Q: A phenylalanine on one of the target's helices lies close to the edge of a strand. What protein is this, and what do these sequences tell us?
Target: MIITTSRKPSQRTRSLVNDLARVFNFKILNRGKIPLSELIENKDDMIIVEELKGNPGRLKIFNFENNKILSMNLSLKLQREVSGKAFKNSGKLGSKFDKNTEHLKEFFFEYLFKKLSNYKEENFEVVITFKTVDESTFYIEVHKGSENMGPSLKIKTVKILDIE
Starting binder: QDPRAIYFTLRQSRKAMQRVEALEAALGVKFTSAQTAYLLELVLAAMQAAGEGAEEQEEAEEEEEESEDEAELRRFRRRQ

Co-folded model of the target and the binder:
Amino acid sequence: MIITTSRKPSQRTRSLVNDLARVFNFKILNRGKIPLSELIENKDDMIIVEELKGNPGRLKIFNFENNKILSMNLSLKLQREVSGKAFKNSGKLGSKFDKNTEHLKEFFFEYLFKKLSNYKEENFEVVITFKTVDESTFYIEVHKGSENMGPSLKIKTVKILDIE
Amino acid sequence: QDPRAIYFTLRQSRKAMQRVEALEAALGVKFTSAQTAYLLELVLAAMQAAGEGAEEQEEAEEEEEESEDEAELRRFRRRQ
């Protein structure tokens, strides 16, 4: 699964891409001037980090199996802002959903986790945690044991789009 | 705004999932992961078409800023 950006990404956007690639083992694609239509023609499942007002603010997961996009508006903290470290996951990756996010488990499996070669549902050493603090938003966090490594993504809104 | 977009919040997706689970129970089956995800999307689309959660959706849409890639997709679709 590849990860890339909008064109002319800010340094903070590049940092988020690096953080996500370290955790999920994504292959980073330098966007350059590549038009979106060319990326879509490859039919490779991908993530695009987009900017809102000059900062990373939207994350799009392209699923070519169902021809849909999972689009999430968010705010974030980088790994260096959460733990002060550039954490790289060299092993398996698990997931954990709290009570108020359990209903999203199959959805995130189909768009993200089933496409990751290092995903194991029962792995608890490095875990992508979905948790709520209120009824409208949730966090996606990265934990190694009890430590929050980052990045931390606060998901504000979600939408489903057709690719074509 | 993309008219084919399905917006959901945590609250609306939970309500939609309760309906998927009710359907599962009524049919006496256990849906696969792919079936569950697909049905969640369908129920959300139906809820949106019926006006459920219109205030939350309207707030989310008003806060939306169209990206450069989204504008490119919209223009591309028009020429198709």

A: The target is a probable Brix domain-containing ribosomal biogenesis protein from Methanococcus, and that residue is its Phe107. The 80-residue minibinder meets this region with a short strand and several helices. Every structure and binding effect here is predicted by computation, not measured. Each mutant alters the incumbent, the best binder so far.

Q: What comes of Leu10 to Phe, Ser33 to Asn and Glu65 to Asp?

A: This mutant is predicted to bind worse. Phe10, in the first helix, touches more of the target, but binder Phe8 loses target Phe107, suggesting crowding. Asn33 drops the hydrogen bond to target Glu110, while Asp65 keeps its backbone bond.

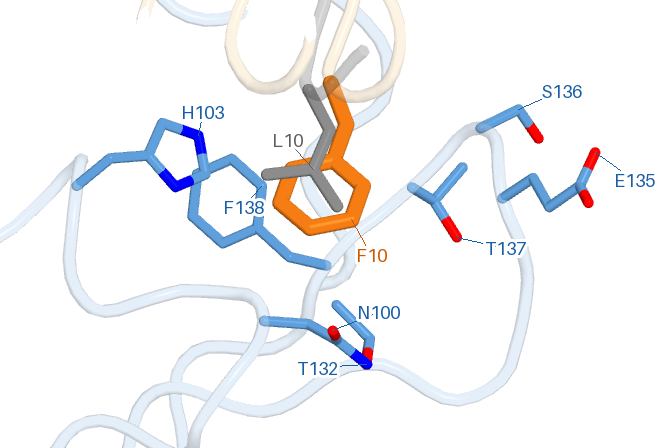
Leu10 to Phe near target His103 and Phe138, with the old side chain gray, the new orange and the target blue. Throughout, dashed lines are the polar contacts of just the one model drawn; some don't hold up in repeat predictions, and the text doesn't count them.

Q: And Phe8 to Tyr, Ala60 to Glu and Ser67 to Asp?

A: They are far inferior by the score, with no reliable pose to explain why. In the incumbent, the strand's Phe8 rests against target Phe107, Val158 and Ile160, Ala60 touches target Thr157, and Ser67 hydrogen-bonds to target Glu50, which might repel an aspartate.

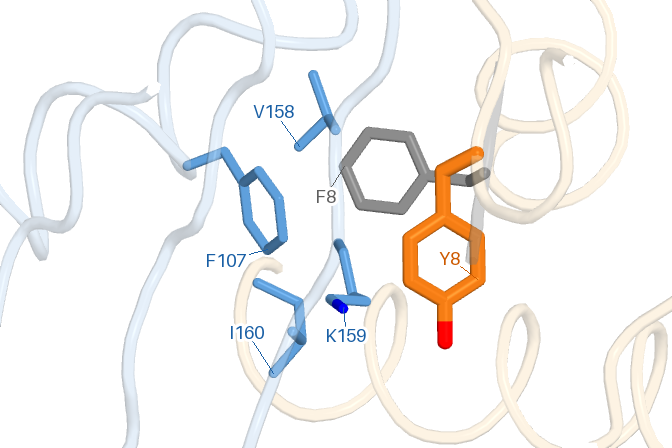
Phe8 to Tyr beside target Phe107, Val158 and Ile160.

Q: What about Tyr7 to His, Phe8 to Tyr and Glu64 to Ser?

A: Predicted binding is worse. Both strand positions keep their contacts, so Tyr8 can fit. In a binder loop, Ser64 exchanges salt bridges with target Arg58 and Lys159 for hydrogen bonds, possibly a poor trade.

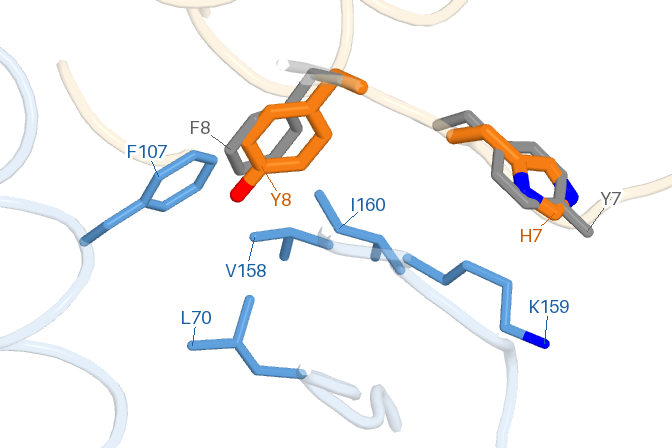
Tyr7 to His and Phe8 to Tyr near target Phe107 and Lys159.

Q: Ala34 to Met with Glu65 to Asn?

A: The score is essentially unchanged, and the incumbent stays. These positions bond to target Glu110 and Arg58, respectively, through backbone atoms that both substitutions preserve.

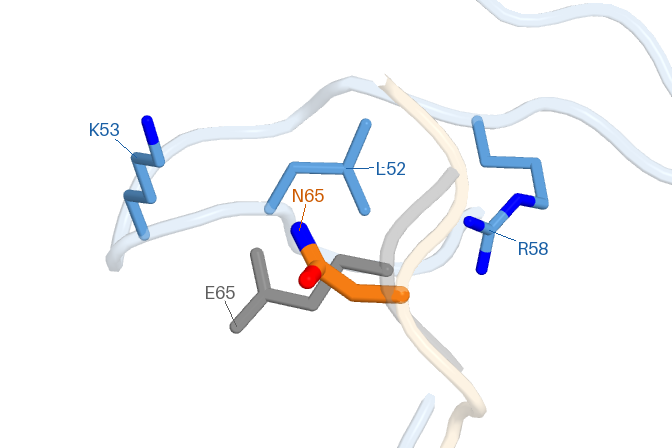
Glu65 to Asn near target Arg58.

Q: How do Thr9 to Asn and Glu64 to His fare?

A: The pair is superior by the score and becomes the incumbent. Asn9 gains contact with target Ser136, as does the backbone of binder Leu10. His64 gives up its salt bridges but lies against target Asn73 and residues 157 to 159, hydrogen-bonding to Asn73 and Thr157. Its ring may fill space that serine cannot, though either substitution could be responsible.

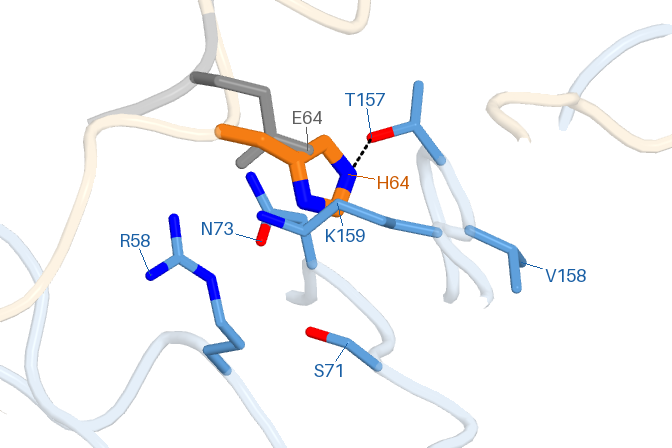
Glu64 to His among target Arg58, Asn73, Thr157 and Lys159.

Q: What follows from Ala37 to Gly, Glu41 to Asp and Glu72 to Ala?

A: The prediction is worse binding. All three side chains shrink. In the second helix, Gly37 loses target Phe107 and Glu110, and Asp41 hardly reaches target Ile160. In the fourth, Ala72 cannot form the salt bridge with target Arg7.

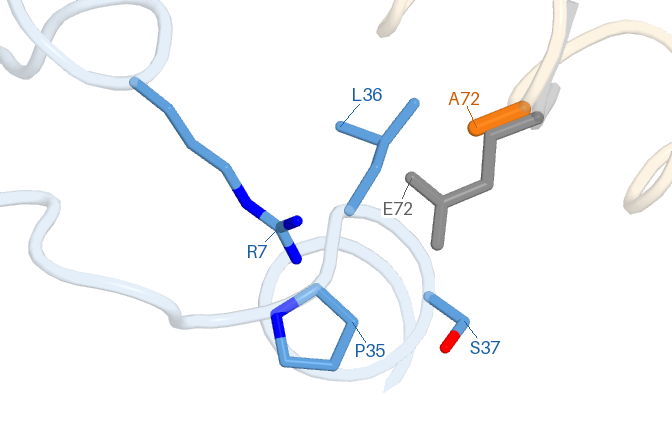
Glu72 to Ala near target Arg7 and Leu36.

Q: Ser13 to Ala, Thr36 to Ile and His64 to Glu?

A: By the score, this is inferior. Ala13 lacks the hydroxyl that bonded to target His103, while Ile36 still touches target Glu106. Glu64 regains its salt bridges but loses the ring's packing, consistent with shape mattering more than charge there.

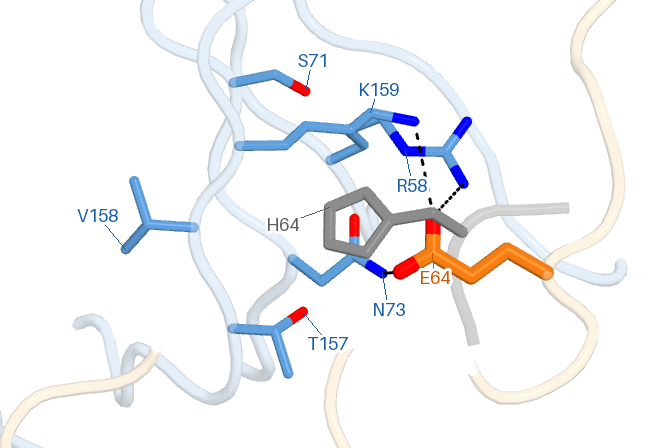
His64 to Glu near target Arg58 and Lys159.

Q: Take Lys15 to Ile, Glu65 to Pro and Phe76 to Tyr.

A: This mutant is predicted to bind better, and all three carry forward. Tyr76, in the fourth helix, adds target Ser37 to its contacts with Ile40 and Glu164. Pro65 keeps the backbone bond to target Arg58 and may stiffen the loop, where His64 now bonds to that arginine too. Position 15 makes no lasting contact either way.

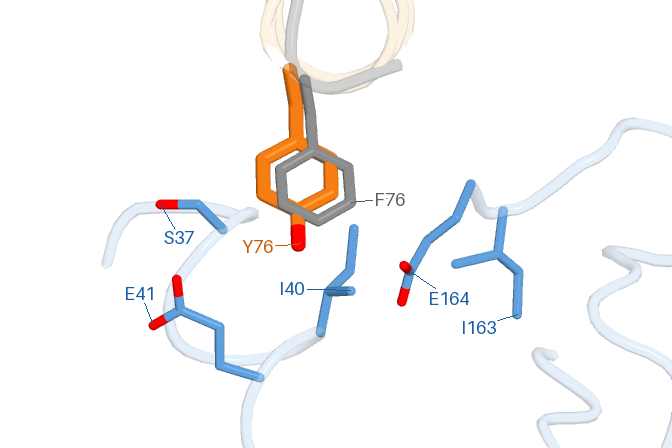
Phe76 to Tyr beside target Ser37, Ile40 and Glu164.

Q: What of Phe8 to Met, Arg14 to Met and Met17 to Asp?

A: Modelled binding is much worse, and no dependable pose emerges. The incumbent's Arg14 and Met17 both lean on target His103, so disturbing them together with Phe8 may undermine neighbouring supports.

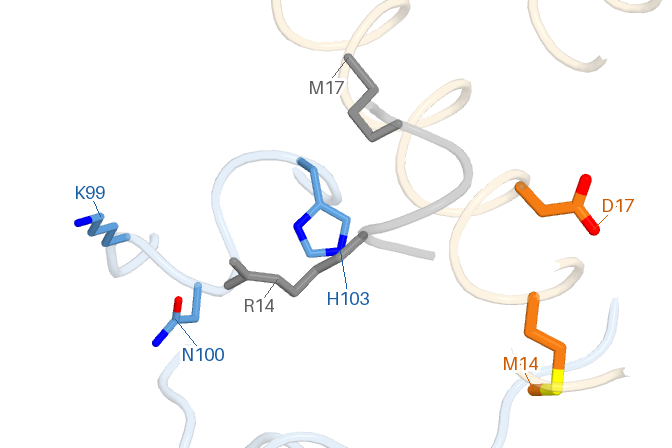
Arg14 to Met and Met17 to Asp near target His103, overlaid on the incumbent's pose.

Q: And Phe8 to Met with Ser33 to Arg and Glu41 to Lys?

A: The combination is inferior by the score. Met8 retains the phenylalanine's partners. Arg33 forms a salt bridge with target Glu106 but loses the bond to Glu110. Lys41 loses target Ile160 and the salt bridge with target Lys68, which a positive charge cannot sustain.

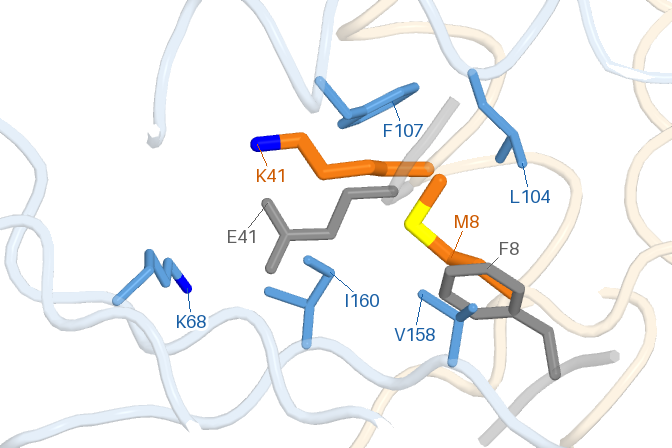
Phe8 to Met and Glu41 to Lys near target Lys68, Phe107 and Ile160.

Q: Arg11 to Glu, Ala34 to Leu and Glu70 to Arg?

A: These are predicted to bind far worse, plausibly through repulsion. Glu11 sits near target Glu135. Arg70, in the fourth helix, abandons salt bridges with target Arg58, Lys60 and Lys159 and brings positive charge to that basic patch. Leu34 touches target Glu110 without the former backbone bond.

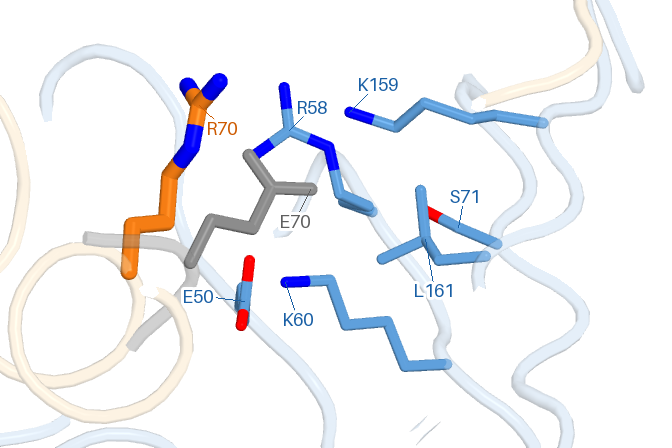
Glu70 to Arg facing target Arg58, Lys60 and Lys159.

Q: How about Ser33 to Asn, Glu68 to Trp and Asp69 to Trp?

A: The result is greatly inferior by the score. The pose shifts, with the tryptophans meeting target Tyr139 and Lys77. The acids they replace held salt bridges with target Arg7 and Arg31, which probably anchored the fourth helix. Asn33 again misses target Glu110.

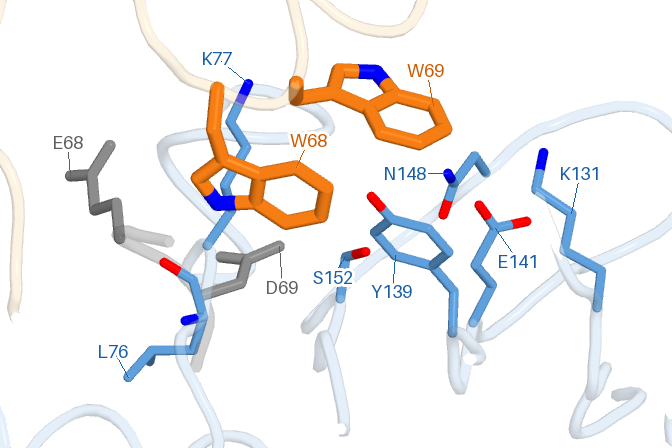
Glu68 to Trp and Asp69 to Trp near target Lys77 and Tyr139, with the incumbent overlaid on the new pose.

Q: Asn9 to Thr, Pro65 to Glu and Tyr76 to Arg?

A: Much worse binding is predicted. Thr9 only grazes target Ser136, and with Pro65 gone, binder His64 loses its backbone bond to target Arg58. Arg76 gains a salt bridge with target Glu164 but leaves Ser37 and Ile40, a surface that seems to suit a ring.

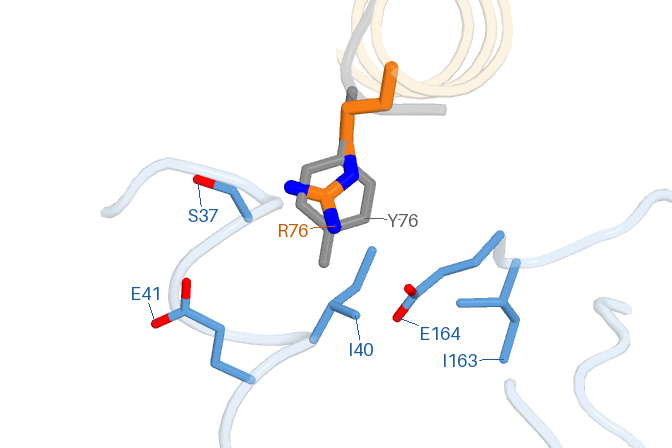
Tyr76 to Arg near target Ser37, Ile40 and Glu164.

Q: What happens with Arg11 to Leu and Leu40 to Glu?

A: The pair is far inferior by the score, and its placement is uncertain. The incumbent's Arg11 lies against target Glu135, and its Leu40 against target Phe107. Putting a charge beside that nonpolar ring could be costly, but the substitutions cannot be separated.

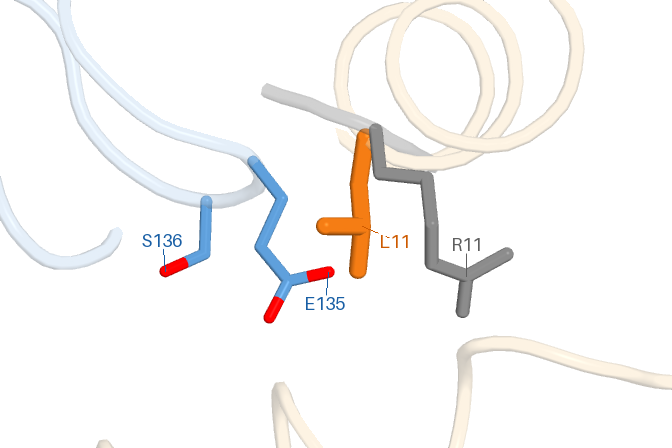
Arg11 to Leu beside target Glu135 and Ser136.

Q: And Asp2 to Arg with Tyr7 to Val?

A: They are expected to bind worse. Near the binder's N-terminus, Arg2 loses target Leu161. The smaller Val7 still touches target Lys159, but two salt bridges vanish, from binder Arg4 to target Asp162 and binder Glu70 to target Lys159, so the effect may be indirect.

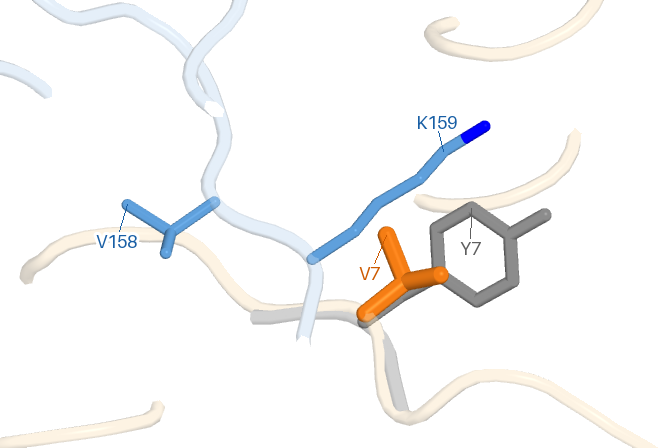
Tyr7 to Val beside target Val158 and Lys159.

Q: Glu21 to Arg, Ala37 to Val and Glu70 to Asp?

A: Superior by the score, this mutant becomes the incumbent. Position 21, in the first helix, previously made no stable contact and now forms a salt bridge with target Glu106. Val37 adds that glutamate to its contacts with target Phe107 and Glu110, apparently filling the space more fully. The shorter Asp70 keeps target Arg58 and Lys60 but loses Lys159.

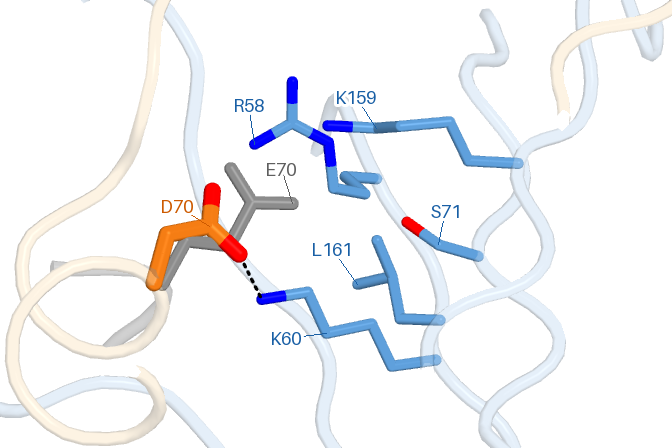
Glu70 to Asp near target Arg58, Lys60 and Lys159.

Q: What about Ile6 to His, Glu56 to Asn and Ala60 to Asn?

A: Binding is predicted to be worse. His6 loses the backbone bond to target Ile160, perhaps because histidine favors a strand less than isoleucine does. In the third helix, Asn60 gains hydrogen bonds to target Asn73 and Thr157, while position 56 remains out of steady contact.

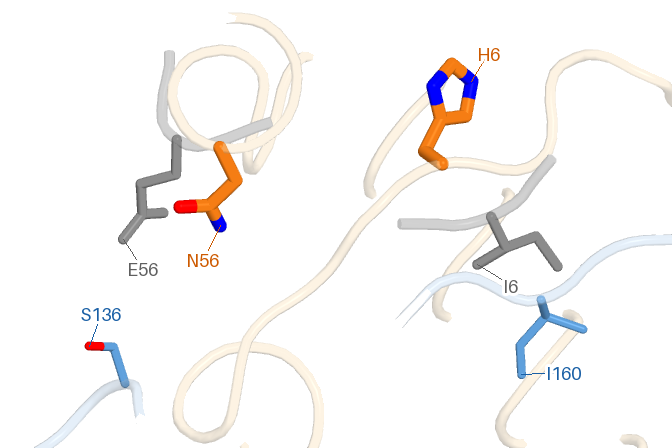
Ile6 to His and Glu56 to Asn, with target Ser136 and Ile160.

Q: Which design stands best overall?

A: The one carrying Asn9, Ile15, Arg21, Val37, His64, Pro65, Asp70 and Tyr76. It is far superior to the start by the score, with a confidently predicted interface.
Final binder: QDPRAIYFNLRQSRIAMQRVRALEAALGVKFTSAQTVYLLELVLAAMQAAGEGAEEQEEAEEEHPESEDDAELRRYRRRQ

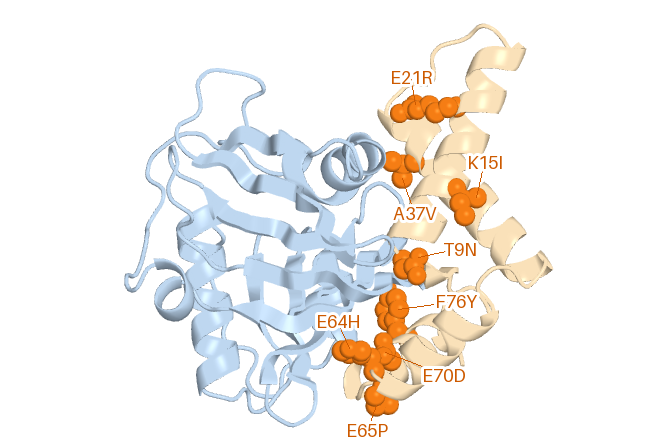
The final complex, target pale blue and binder pale orange, with substituted side chains as orange spheres.

Q: What does this target want from a binder?

A: Substitutions came in groups, so individual preferences are inferences. The predictions favor a strand whose Ile6 and Phe8 pair with target Ile160 and Val158, with nonpolar Phe8, Val37 and Leu40 around target Phe107. They favor Asn9 and Leu10 at target Ser136, hydroxyls at binder 13 and 33 for target His103 and Glu110, and Arg21 opposite target Glu106. Farther along the binder, they favor Glu41, a His64 and Pro65 loop, acids at 68, 69, 70 and 72 facing the target's basic residues, and an aromatic ring at 76. They disfavor reversing or removing those acidic charges, shrinking 37 and 41, placing charge at 40, and breaking the strand pairing.